Designing a nanobody against a putative transcriptional regulator

The starting design is a nanobody that sits against the helices and N-terminal stretch of a putative transcriptional regulator from Pseudomonadota. All structures and changes in binding here come from computer prediction rather than laboratory measurement.

Target sequence: MINYQNLKNFDAAEYLETKEDVLLFLNEAFSSRDTDHIVSAVESVLRSKPVRAMQGSGGNLKNVEQTFGEDRKPTLQTLICIAEALNSQLGLFPTDCTGAIS

Starting nanobody: QVQLQESGGGLVQPGGSLRLSCAASGFTGTVVAGNWVRQAPGEGREWVSSIRGRSGRTYYADSVKGRFTIARDNVKNTLYLLMDSLKSDDTAVYYCARLSFESSSSGTFFLSWGQGTQVTVSS

Predicted complex (target, then binder):
Amino acid sequence: MINYQNLKNFDAAEYLETKEDVLLFLNEAFSSRDTDHIVSAVESVLRSKPVRAMQGSGGNLKNVEQTFGEDRKPTLQTLICIAEALNSQLGLFPTDCTGAIS
Amino acid sequence: QVQLQESGGGLVQPGGSLRLSCAASGFTGTVVAGNWVRQAPGEGREWVSSIRGRSGRTYYADSVKGRFTIARDNVKNTLYLLMDSLKSDDTAVYYCARLSFESSSSGTFFLSWGQGTQVTVSS
Repeated sequence: MINYQNLKNFDAAEYLETKEDVLLFLNEAFSSRDTDHIVSAVESVLRSKPVRAMQGSGGNLKNVEQTFGEDRKPTLQTLICIAEALNSQLGLFPTDCTGAIS
Repeated sequence: QVQLQESGGGLVQPGGSLRLSCAASGFTGTVVAGNWVRQAPGEGREWVSSIRGRSGRTYYADSVKGRFTIARDNVKNTLYLLMDSLKSDDTAVYYCARLSFESSSSGTFFLSWGQGTQVTVSS
């Protein structure tokens, strides 16, 4: 239920309902070119409904916490595991290519 | 980092229509929810409408269902609230809220709020 009190207790993960939402959210974070932004986006993704469903027993991300580094922060390995679980891959795209994320 | 500016408010007669706009400067993302909240004189803030996700799923308070439409234009980075069949009870300051990110402490997502635009429905 959406109301003003819930908006004050904001959690970005609650806005990620589908695999497509997760992928778009991560790719938008990458375009920020801000490491803290990207780390926070990965943390939000890990709390989201579609990704939490993969972390249960038998899921493709059941051991994802083992990829975390110091201070329990996600790492590049965490991101690779998330991408693979979403049938996706990481890539580098030239800055003059607007279709890299579409 | 995100700055939000609402516009489009004004004085209208009951039954009239208005379109509110919320222009954002800075990163807001396309998956990120847009929200409208209003505050009538002497009242607390009331959630009005939200749009969420890549598909643009919309949500409305019961008091505005069928009369208001939330929309977004990701190219212009602008959130809209189309208000039809306005009633005196809709008189309020309308605020938009959109996702922002602040890296000043440890990086957090939060909702940035605009300064509001006044809607007055009176004869």

Numbering runs sequentially along each chain, not by an antibody scheme. Of the binder's loops, CDR1 lies across target Y15, D21, L24, E28 and H37, while CDR2 reaches target I2, E17 and E20. In CDR3, F101 and F109 meet the target helix carrying H37 and S40. Framework residues cover target Y4 and its neighbors. Each variant is built on the best design so far, called the template.

1. What comes of changing G to N at position 29, R to A at 54, E to D at 102 and F to R at 110? Computed binding goes up, and this variant becomes the template. In CDR1, G29 only grazes target E28, whereas N29 hydrogen-bonds to it and rests on target F25. In CDR2, A54 keeps target E20, gives up L24 and gains a backbone hydrogen bond to D21. Neither new CDR3 residue makes steady contact. The added hydrogen bonds may help, but no substitution is isolated.

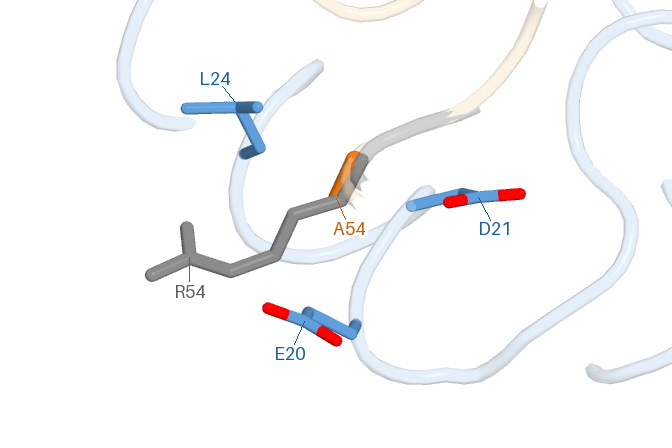
R to A at position 54 beside target E20, D21 and L24, with the old side chain gray, the new one orange and the target blue. Here and below, any dashes link polar atoms that lie close in one sampled model; the text follows the consensus of the predictions, so the two can differ.

2. How does the binder take F to L at position 27, R to F at 52, G to R at 53 and F to H at 101? It is expected to be a far weaker binder. In the template, F27 lies against target E28 and H37, R52 against I2 and F10, and F101 against D36, H37 and S40. The variant cannot be placed reliably, so what becomes of those contacts is unknown.

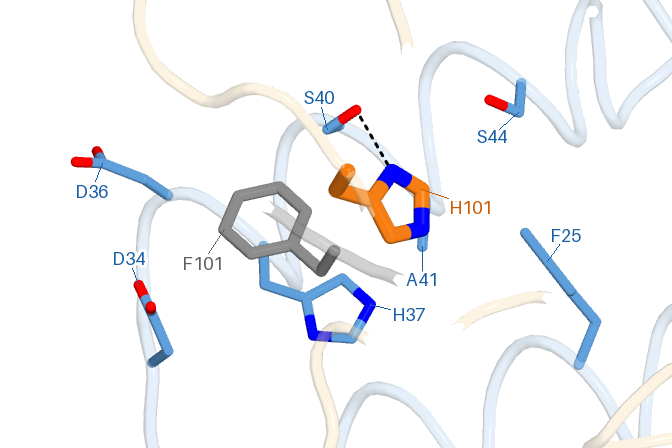
F to H at position 101, with target D36, H37 and S40.

3. What if we change N to H at position 29, V to N at 31, V to Y at 32 and F to Q at 109? Computed binding goes down sharply, and no dependable pose emerges. The template's V31 and V32 touch target L24 and Y15, while F109 nestles among target A12, F25, H37, S40 and A41. Polar amides may suit such largely nonpolar surroundings poorly, though any of the substitutions could be responsible.

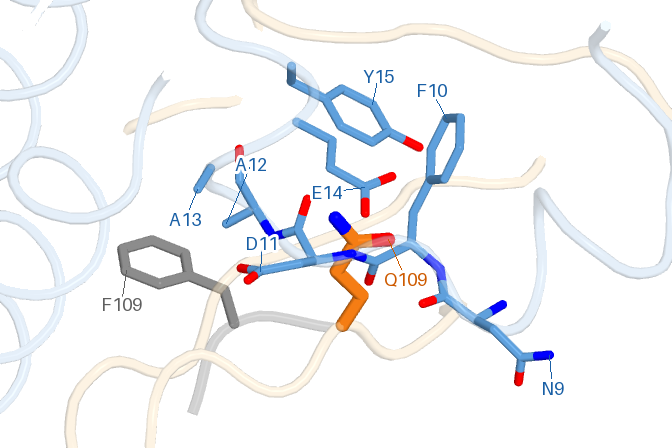
F to Q at position 109, with the variant laid onto the template's pose, near target F10, A12 and Y15.

4. What happens with N to Q at position 35 and S to T at 50? The pair is predicted to weaken binding greatly. N35 in CDR1 rests on target L7 and S50 in CDR2 brushes target I2, but neither replacement holds a contact. Binder R52 gains a salt bridge to target E17, while the framework loses packing against target Y4 and I2. Slightly larger side chains may unseat this edge of the interface.

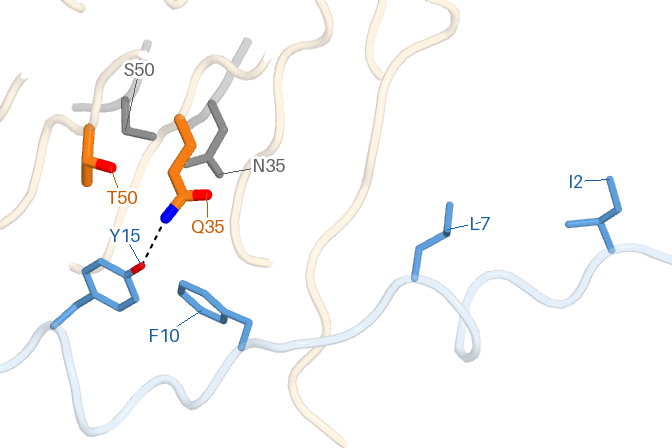
N to Q at position 35 and S to T at 50, with target I2, L7, F10 and Y15.

5. Where do N to L at position 29, V to I at 31, N to Q at 35 and F to N at 101 lead? The variant is expected to be a much weaker binder. It removes the amide that hydrogen-bonds to target E28 and the ring that lies against target H37. With no trustworthy pose, the cause stays open.

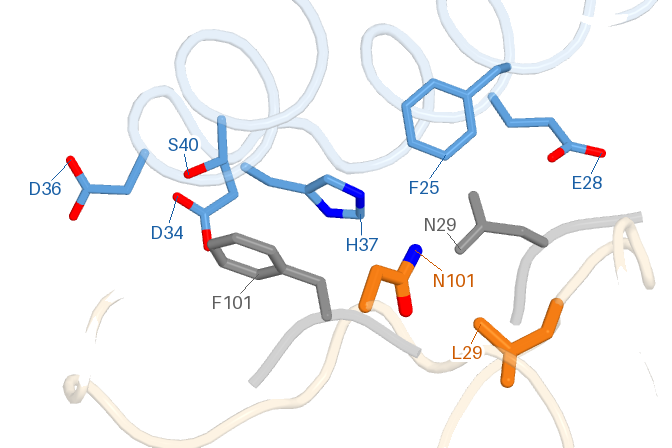
F to N at position 101 and N to L at 29, laid onto the template's pose, with target F25, E28, H37 and S40.

6. What do two lysines do, F to K at position 27 and Y to K at 59? Computed binding goes down. K27 loses the phenylalanine's packing on target E28 and H37, while position 59 trades packing on target I2 for a salt bridge to E17. The pose shifts, taking binder V31 off target L24 and binder W47 off target I2 and N3. The new charge pairing apparently does not repay the lost packing.

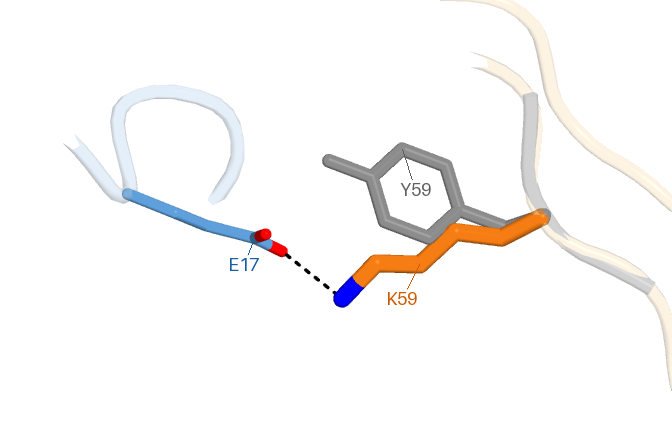
Y to K at position 59 beside target E17, with the template laid onto the new pose.

7. How about F to I at position 27, A to K at 54, S to V at 103 and F to R at 109? Together they are predicted to weaken binding severely. In the template, S103 only skims target D34, but F27 and F109 both press on target H37. Placing a charge where F109 meets target A12 and F25 could be costly, though there is no reliable pose to confirm it.

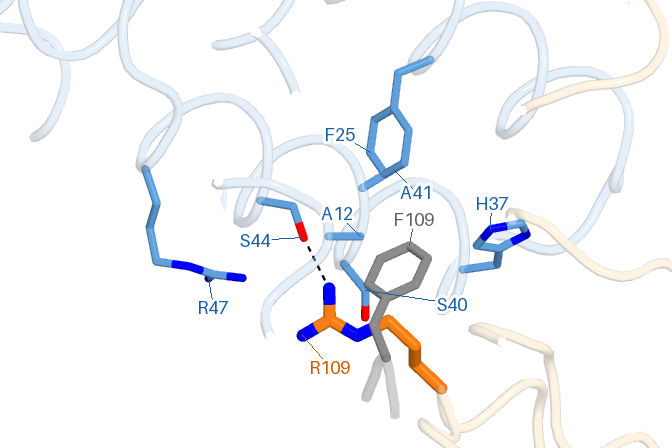
F to R at position 109 among target A12, F25, H37 and S40.

8. What follows from N to W at position 29, N to I at 35, R to Y at 52 and F to Q at 101? Computed binding goes down a long way. Tryptophan puts a bulky ring where N29 bonds to target E28, and glutamine replaces the ring beside target D36, H37 and S40. The binder's placement is too uncertain to single out either.

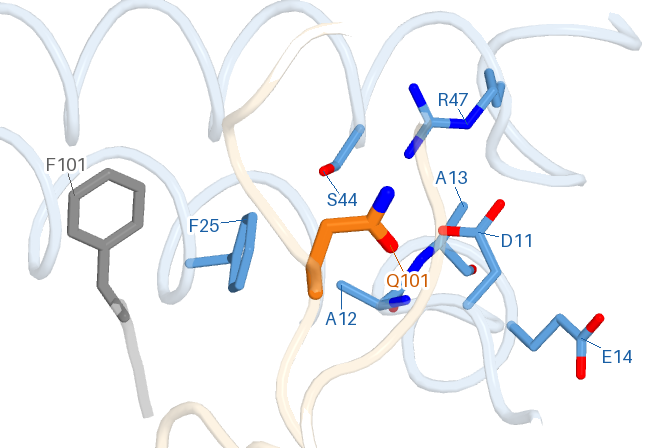
F to Q at position 101, laid onto the template's pose, with target A12, F25, S44 and R47.

9. What does F to A at position 101 do by itself? This variant is expected to be a far weaker binder. A methyl group replaces the CDR3 ring that covers target D36, H37 and S40, and no convincing pose remains. Because the substitution stands alone, the drop belongs to this position, suggesting that the ring anchors the loop.

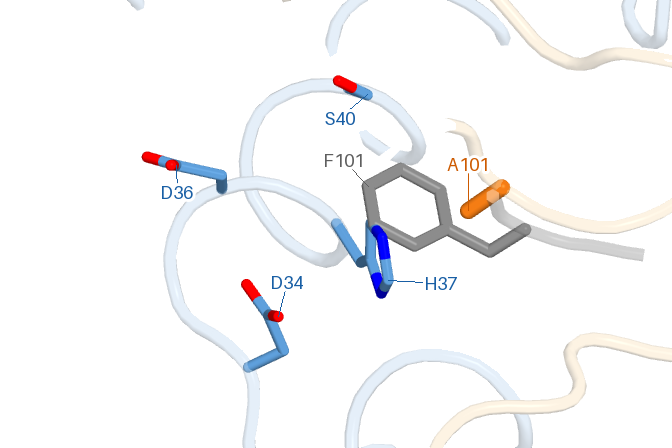
F to A at position 101, facing target D34, D36, H37 and S40.

10. And S to R at position 50, in CDR2? It is predicted to weaken binding. Serine hardly reaches target I2, while arginine lies against target Y15. Its neighbors rearrange: binder R52 leaves target I2 for a salt bridge with E17, and binder R57 loses its packing on target E17 and its salt bridge to D21. That disturbance may outweigh the added contact.

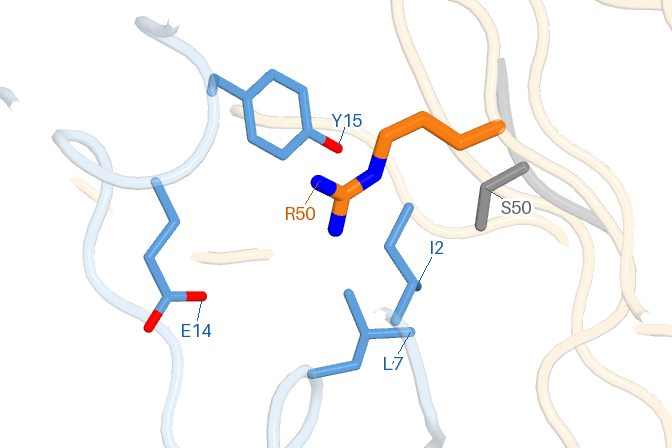
S to R at position 50, with target I2, L7, E14 and Y15.

11. What do we get from V to L at position 32 and S to R at 55? The variant is expected to be a stronger binder and becomes the template. V32 touches target Y15, while the longer leucine also reaches target A12 and F25. S55 has no steady partner, but R55 lies along target E20 and forms a salt bridge with it. Binder N29 also gains a hydrogen bond to target H37, and binder R52 swaps target I2 for a salt bridge to E17. Fuller nonpolar packing and complementary charge may both contribute.

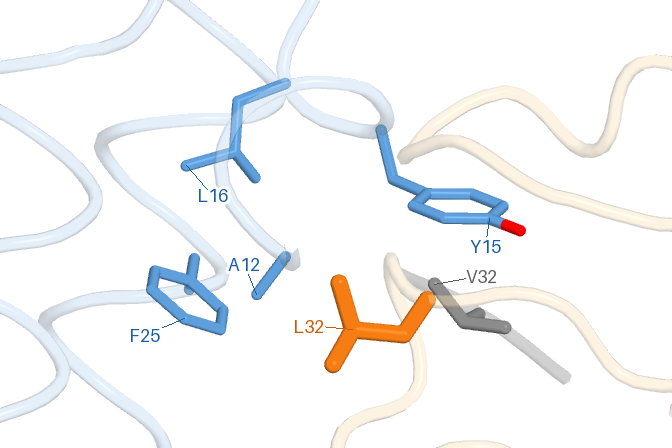
V to L at position 32 among target A12, Y15, L16 and F25.

12. How does the design respond to F to D at position 27, V to E at 31, R to N at 52 and R to Y at 110? Computed binding goes down steeply. D27 loses the ring's contacts with target E28, S31, S32 and H37. Position 31 exchanges packing on target D21, L24 and F25 for a backbone hydrogen bond to E28. N52 holds target E17 by a hydrogen bond instead of a salt bridge, and position 110 stays marginal. Added negative charge probably suits this acidic surface badly.

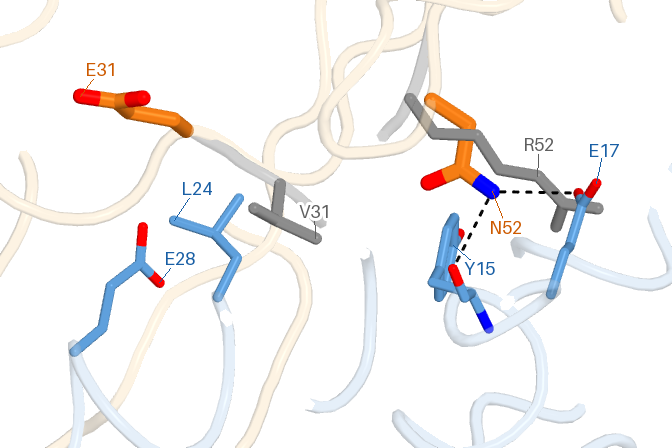
V to E at position 31 and R to N at 52, with the template laid onto the new pose, beside target Y15, E17, L24 and E28.

13. What is the effect of F to L at position 101 alone? It is predicted to weaken binding greatly. Leucine still meets target H37 and S40, but touches A41 in place of D36. Binder N29 loses its hydrogen bond to target H37, and framework contacts shift. Being hydrophobic seems insufficient here, so the ring's size or flat shape probably matters.

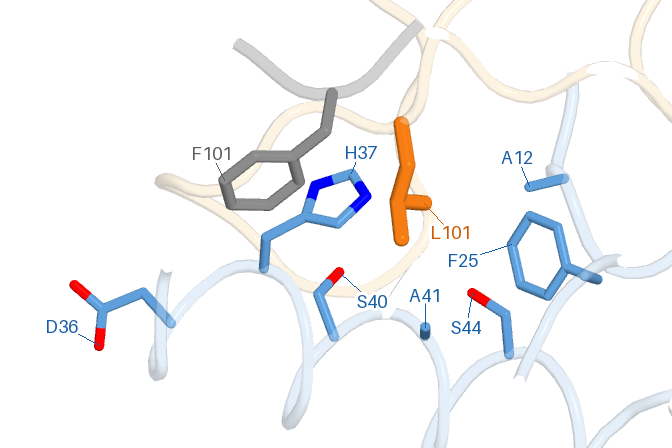
F to L at position 101, with target D36, H37, S40 and A41.

14. What about N to S at position 29, T to P at 30, L to E at 99 and F to W at 109? The result is expected to be a much weaker binder, and it has no credible pose. The template's T30 bonds to target E28 through both backbone and side chain, and proline has neither an amide hydrogen nor a hydroxyl. E99 brings a charge where leucine meets target F10 and Y15, and W109 enlarges the ring beside target F25. Any of these could contribute.

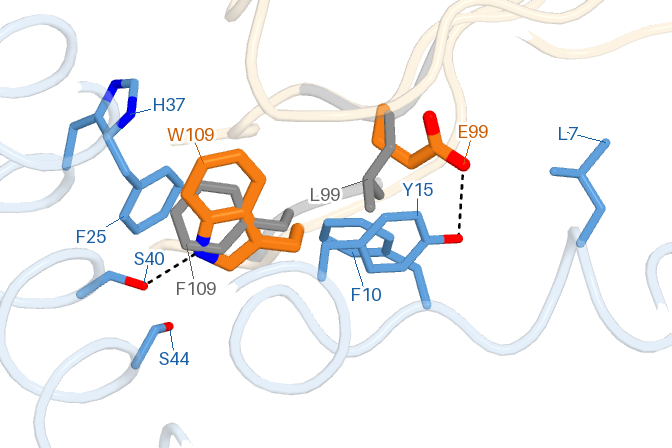
F to W at position 109 and L to E at 99, with target F10, Y15, F25 and H37.

15. Which way does it go with N to T at position 29, L to V at 32, G to R at 53 and L to I at 99? Computed binding goes down heavily. T29 hydrogen-bonds to target E28 but gives up F25 and H37, and V32 withdraws from target A12 and F25. R53 turns a glancing touch on target D21 into a salt bridge, and I99 keeps leucine's partners. The lost CDR1 packing is a plausible cause.

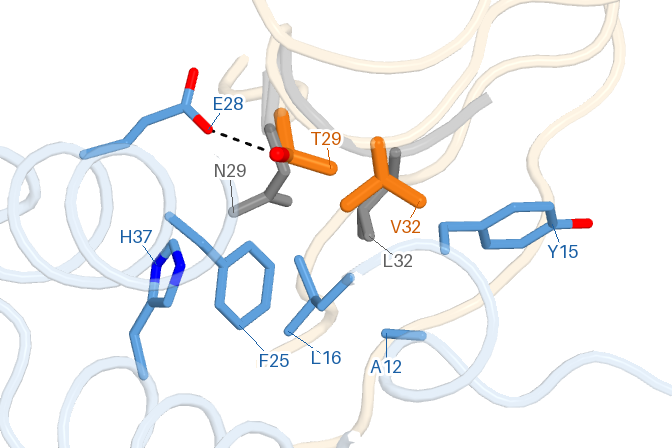
L to V at position 32 and N to T at 29, with target A12, Y15, F25, E28 and H37.

16. What happens when CDR1 takes A to P at position 33? The substitution is predicted to strengthen binding and is carried into the template. Proline keeps alanine's contact with target Y15 and adds target I2. Binder W47 moves from target I2 and N3 to M1 and Y4, and binder L32 lets go of target Y15. The proline ring may fill a small gap while stiffening the loop.

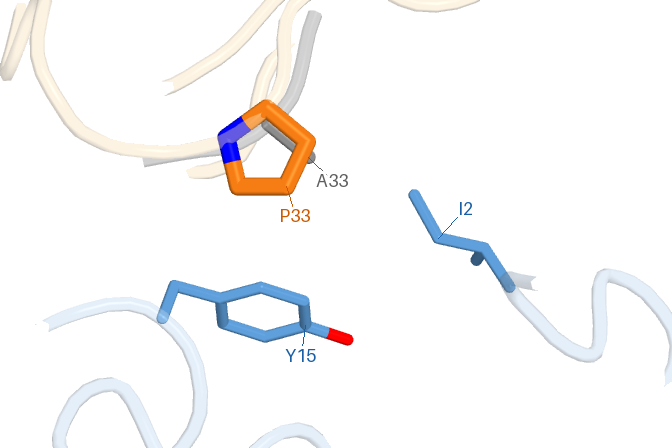
A to P at position 33 beside target I2 and Y15.

17. How do L to V at position 32, R to K at 52, R to N at 55 and G to R at 107 fare? The variant is expected to be a far weaker binder. V32 touches target Y15 instead of A12 and F25. K52 preserves the salt bridge to target E17, but N55 loses the one to E20. In CDR3, R107 gains a salt bridge to target D36 in place of glycine's backbone hydrogen bond to S40. The losses appear to dominate, though their shares cannot be separated.

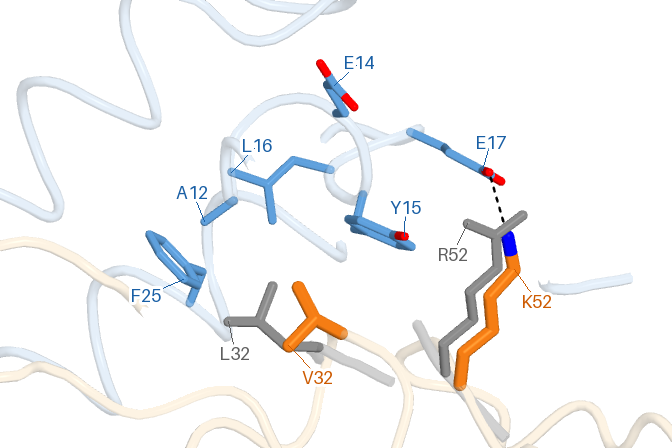
L to V at position 32 and R to K at 52, with target A12, Y15, E17 and F25.

The best design is variant 16, which is expected to be a far stronger binder than the start. It carries G to N at position 29, V to L at 32, A to P at 33, R to A at 54, S to R at 55, E to D at 102 and F to R at 110.

Final sequence: QVQLQESGGGLVQPGGSLRLSCAASGFTNTVLPGNWVRQAPGEGREWVSSIRGARGRTYYADSVKGRFTIARDNVKNTLYLLMDSLKSDDTAVYYCARLSFDSSSSGTFRLSWGQGTQVTVSS

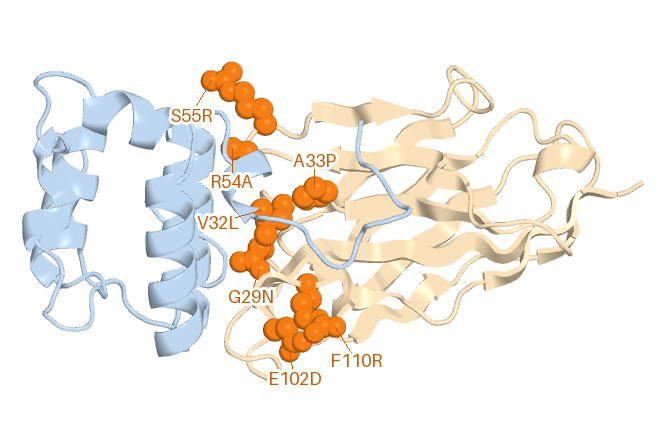
The final complex, with the target pale blue, the binder pale orange and the side chains that differ from the start as orange spheres.

So what does this target want? In CDR3, the predictions favor phenylalanine at 101 against target D36, H37 and S40, where neither alanine nor leucine can stand in. They also favor keeping F109 by target A12 and F25, L99 by target F10 and Y15, and G107 by target S40, although these change only alongside other positions.

In CDR1, the favored design presents F27 to target E28 and H37, nonpolar V31 and L32 to target F25, and P33 to target I2 and Y15. Binder N29 and T30 supply hydrogen bonds to target H37 and E28. In CDR2, it sets a small A54 among arginines at 52, 55 and 57, which pair with target E17 and E20.

The predictions argue against enlarging binder positions 35 and 50, bringing acidic side chains to this acidic face, and giving up aromatic packing. They favor a new salt bridge only when the nonpolar contacts are largely kept.